The target is an NlpC/P60 domain-containing protein from Gammaproteobacteria.

Target sequence: MTRQILCALALLTLAGCASTGGSLQKPTPVTSRGDAVDLTERQTVHSILMDQYAKWKGTPHRMGGMSQNGVDCSGLVHRTFLARLGHDIPRTTRRQATVGRTISRDQLRPGDLVFFKTGYKTRHVGIYTGDQQFFHVSSSQGVSLSNLNNRYWASNYWHSRRLSGD

Starting nanobody, numbered sequentially along the chain: EVQLQESGGGLVQAGGSLRLSCAASGRTSSIVAMGWFRQAPGKEREFVAEIDLIGGSTYYADSVKGRFTISRDNAKNTVYLQMNSLKPEDTAVYYCAALLLYKSGYQYWGQGTQVTVSS

All structures and binding outcomes here are computed, and none has been checked by experiment.

The first variant swaps Y to H at position 59, in the binder's CDR2, and is predicted to bind worse. Y59 lies against the target's M66, H78 and R91 and hydrogen bonds to H78. The smaller ring may cover that patch less well, but the variant cannot be placed reliably, so its contacts are unknown.

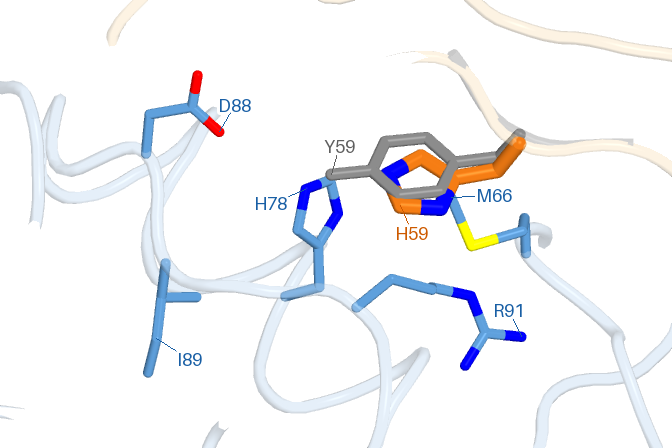
Y to H at position 59, overlaid on the earlier pose, with the old side chain gray, the new one orange and target M66, H78, D88, I89 and R91 blue. The close-ups each come from a single predicted structure, whose polar contacts are dashed; the text counts only contacts that most of the models share.

Swapping Y to W at position 102, in CDR3, also gives worse predicted binding. Y102 hydrogen bonds to the backbone of target D35, rests on V37 and uses its own backbone to bond with A83 and R84. Tryptophan may be too bulky here, though the modelled complex is too uncertain to show it.

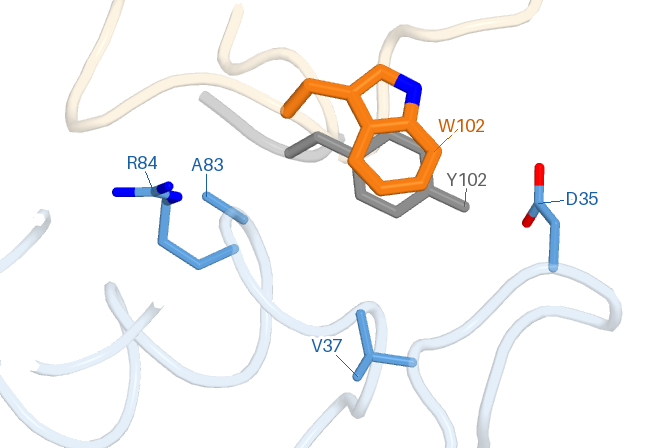
Y to W at position 102, overlaid on the earlier pose, beside target D35, V37, A83 and R84.

With Y to D at position 106, in CDR3, the nanobody is predicted to bind far better. The tyrosine only grazes target R79, whereas the aspartate sits against target Q68 and hydrogen bonds to its backbone. The backbone of binder K103 also gains a bond to target R84. A short hydrogen bond acceptor seems to suit this target loop better than a large ring. This becomes the best design so far.

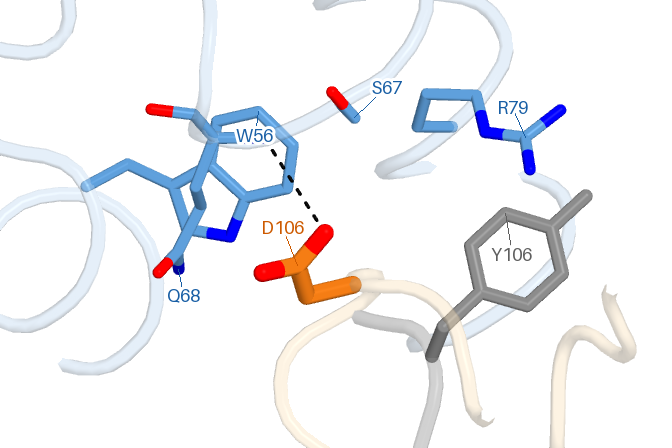
Y to D at position 106, with target W56, S67, Q68 and R79.

Changing D to N at position 106 makes predicted binding worse. Asparagine is nearly the same size, yet it loses target Q68 and finds no lasting partner. The charged carboxylate is probably the better acceptor for the target's backbone, and D106 stays.

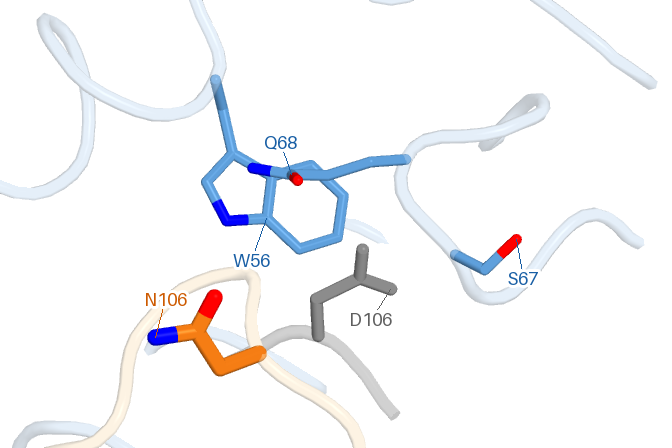
D to N at position 106, with target W56, S67 and Q68.

A variant with Y to V at position 102 is predicted to bind worse. The tyrosine's backbone bond with target A83 gives way to a glancing contact. Binder L101 reaches target G86, but binder S104 loses its backbone bond to target W56. The short, branched valine may shift how CDR3 lies.

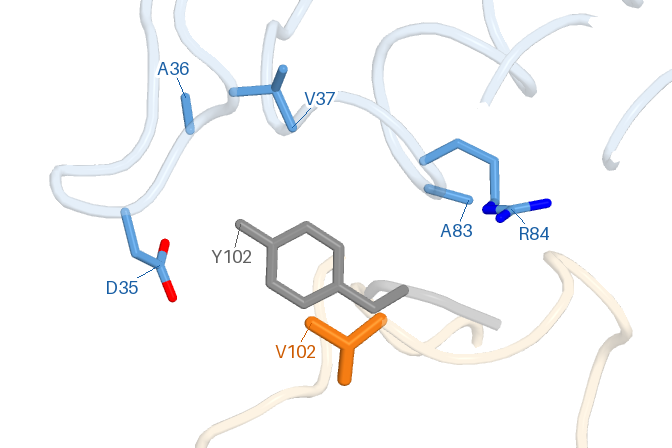
Y to V at position 102, near target D35, A36, V37, A83 and R84.

In CDR2, the swap of G to S at position 55 is predicted to bind better. Glycine offers target D88 only a backbone hydrogen bond. Serine keeps it, adds a side-chain bond and packs against D88. A hydroxyl is a natural donor to a carboxylate, which likely explains the gain, and S55 is carried forward.

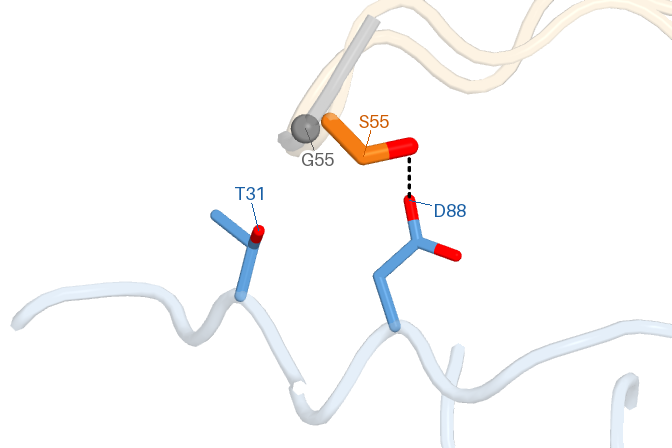
G to S at position 55, with target T31 and D88.

Predicted binding is better again with D to S at position 52, also in CDR2. D52 hydrogen bonds to target H78 but presses its negative charge against target D88. Serine bonds to D88 instead, and binder Y59 gains contact with H78. Relief of the repulsion appears to outweigh the losses, which include binder S55's packing and backbone bond with D88. S52 joins the best design so far.

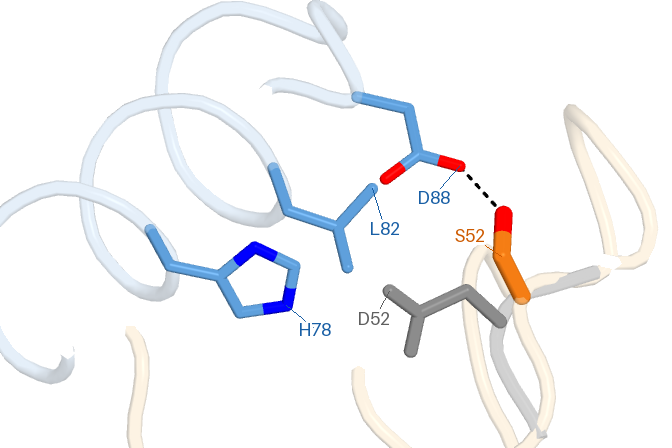
D to S at position 52, with target H78, L82 and D88.

The next variant pairs Y to K at position 59 with Y to E at position 102 and is predicted to bind worse. K59 still lies on target H78 and R91, but E102 gives up the bonds to target D35 and A83. Binder L101 settles against target R84, L85 and G86, while binder S104 loses target K55 and W56, and binder Q107 loses target M66. The changes cluster in CDR3, although neither swap can be blamed separately.

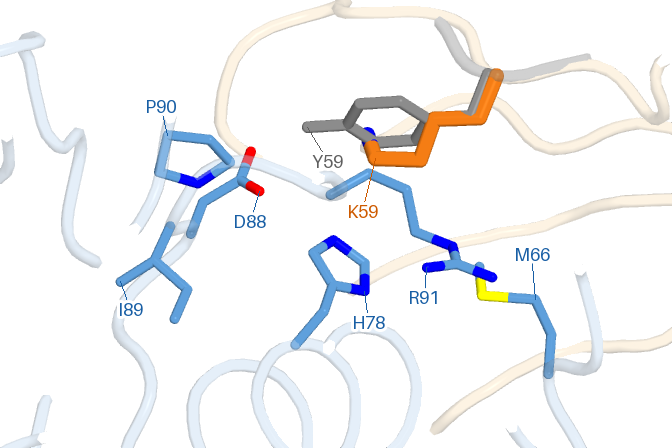
Y to K at position 59, with target M66, H78, D88, I89, P90 and R91.

Swapping S to F at position 29, in CDR1, leaves predicted binding about the same. Either residue bonds to target R33 through its backbone, which may be why the side chain matters little. Binder Q107 loses its bond to the backbone of target M66, and the swap is not kept.

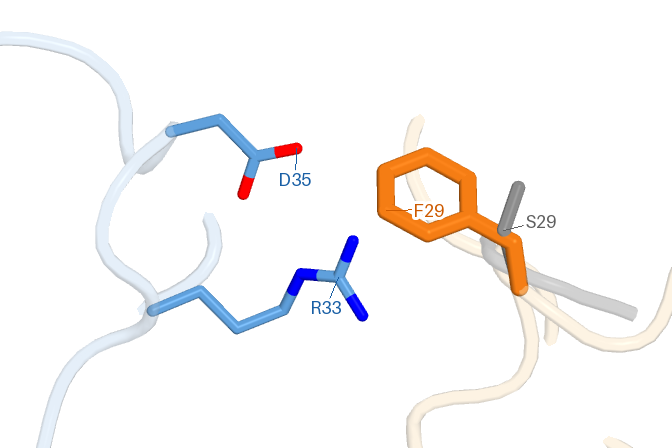
S to F at position 29, with target R33 and D35.

When S to F at position 29 comes with E to D at position 50, in CDR2, the design is predicted to bind better. F29 keeps the backbone bond to target R33, D50 keeps the salt bridge with target R79, and binder Q107 gains a hydrogen bond to R79. Since F29 alone changes little, the gain probably comes from the shorter acid or from the pairing, perhaps by holding R79 within reach of Q107. Both swaps are carried forward.

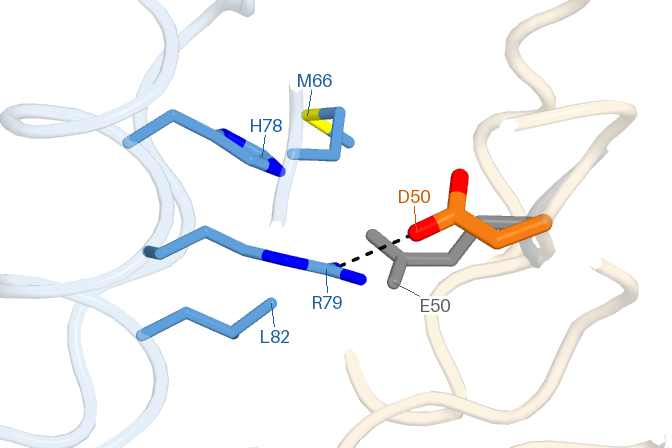
E to D at position 50, with target M66, H78, R79 and L82.

Combining Y to R at position 59 with Y to L at position 102 gives far worse predicted binding. R59 touches target M66 and R91, putting its positive charge beside that of R91. L102 retains the backbone bond with target A83 but loses D35 and R84. In the binder's framework, F37 loses target M66 and S67, and R45 loses target R62, despite new packing by binder L101 and Q107. Repulsion and the loss of the tyrosine at 102 may both contribute.

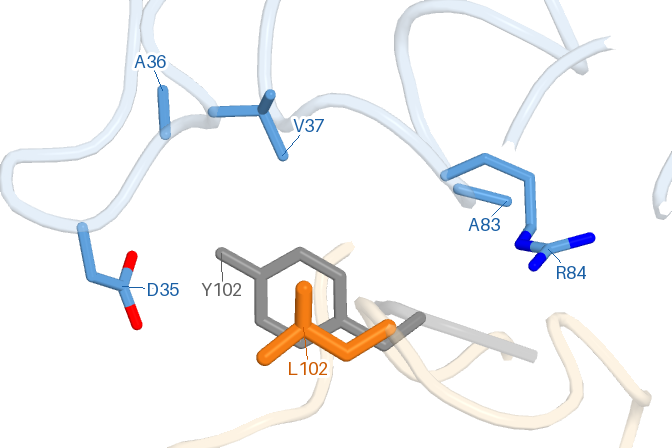
Y to L at position 102, near target D35, A36, V37, A83 and R84.

The variant with Q to G at position 107, in CDR3, is predicted to bind worse. Glycine has no side chain to replace the hydrogen bond to target R79, and that arginine now forms its salt bridge with binder D106 instead of D50. Binder L101 and Y102 also lose their packing on target R33 and R84, respectively. This suggests that Q107 helps keep R79 facing D50.

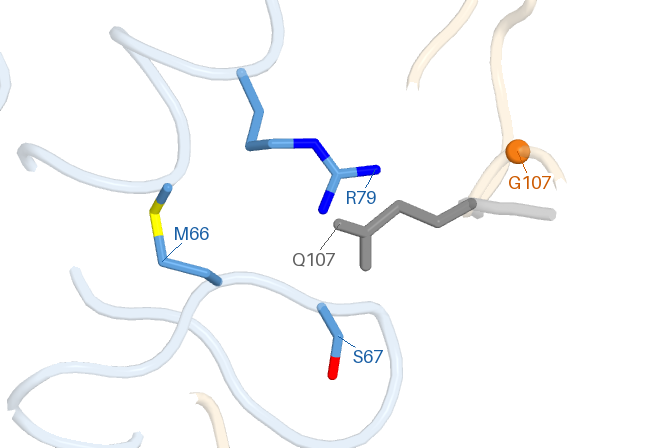
Q to G at position 107, with target M66, S67 and R79.

Together, L to K at position 100 and K to W at position 103, both in CDR3, are predicted to make the nanobody bind far worse. Their own contacts explain little: before and after, position 100 only brushes target A83, and position 103 only skims the surface around A83 and R84. Further along the loop, however, binder D106 loses its hold on target S67 and Q68. One or both swaps may alter the shape of CDR3.

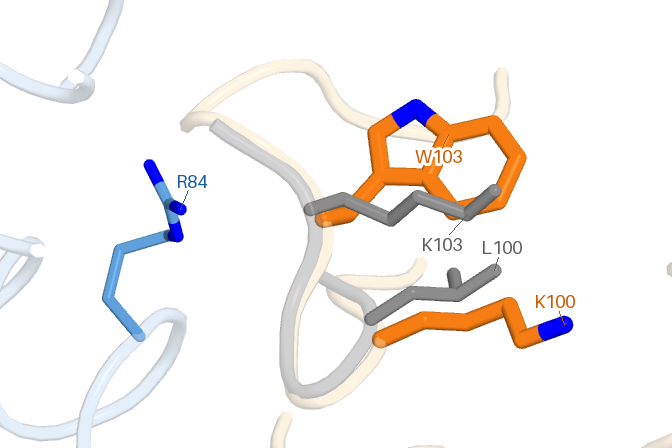
K to W at position 103 and L to K at position 100, with target R84.

Tried again on the best design so far, D to N at position 106 is predicted to bind worse. D106 lies against target S67 and Q68 and bonds to the Q68 backbone, while N106 hardly reaches Q68. Target R84 gains a bond from the backbone of binder K103 but loses the packing of binder Y102. As before, the charge seems to matter more than the shape.

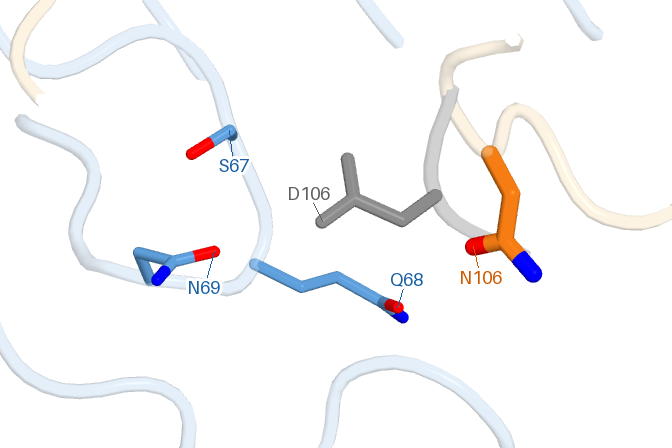
D to N at position 106, with target S67, Q68 and N69.

A swap of D to G at position 50 leaves the design predicted to bind far worse. The salt bridge with target R79 disappears, and glycine makes no lasting contact in its place. Binder Y102 also loses target D35 and R84, and binder S104 loses target K55. Added packing by binder V32 and L101 does not appear to compensate, which points to the salt bridge as an anchor for the wider interface.

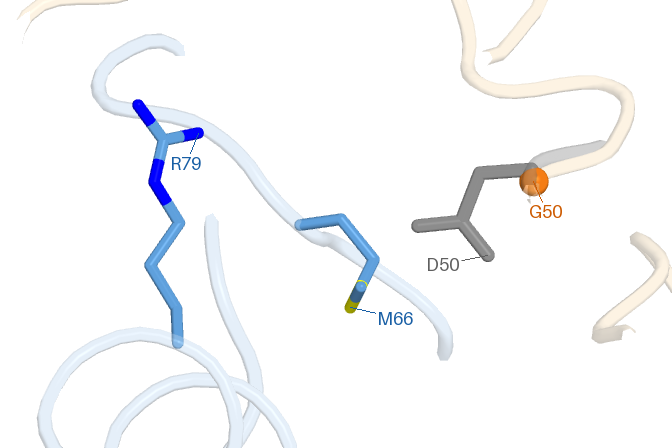
D to G at position 50, with target M66 and R79.

The best design overall carries S to F at position 29, E to D at position 50, D to S at position 52, G to S at position 55 and Y to D at position 106. It is predicted to bind far better than the starting nanobody, and its interface is modelled with confidence.

Final sequence: EVQLQESGGGLVQAGGSLRLSCAASGRTFSIVAMGWFRQAPGKEREFVADISLISGSTYYADSVKGRFTISRDNAKNTVYLQMNSLKPEDTAVYYCAALLLYKSGDQYWGQGTQVTVSS

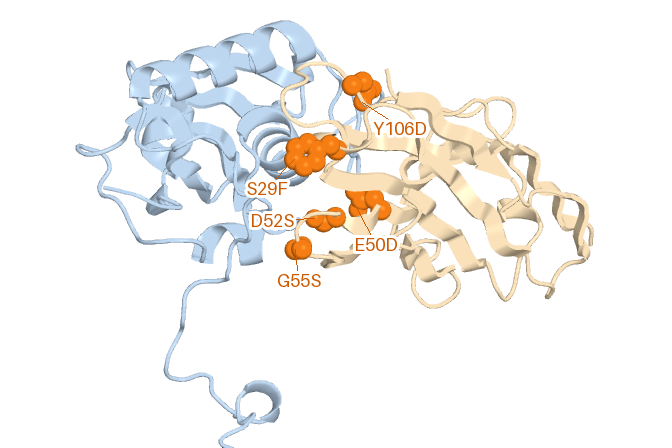
The whole final complex, with the target pale blue, the binder pale orange and the side chains that differ from the start as orange spheres.

Against this target, the predictions favor a binder that gives polar partners to target R79, D88 and Q68. For R79, that means an acid at binder position 50, with aspartate preferred alongside F29, supported by glutamine at 107. For D88, it means small hydroxyl side chains at binder positions 52 and 55. For the Q68 backbone, it means aspartate at binder position 106, where both tyrosine and asparagine fare worse.

The predictions also favor keeping the binder's tyrosines: Y59 on target H78 and R91, and Y102 by target D35, A83 and R84. Every variant that replaces either is predicted to bind worse. Binder V32, I54 and L99 surround target L82, and framework F37 and F47 cover target M66, though no swap tests these hydrophobic contacts. Binder position 29 bonds through its backbone and accepts either serine or phenylalanine.

The predictions disfavor an acid next to target D88 and glycine in place of either partner of target R79. From paired swaps only, they also suggest avoiding a positive charge next to target R91 and treating binder L100 and K103 with care, even though both make only faint contact with the target.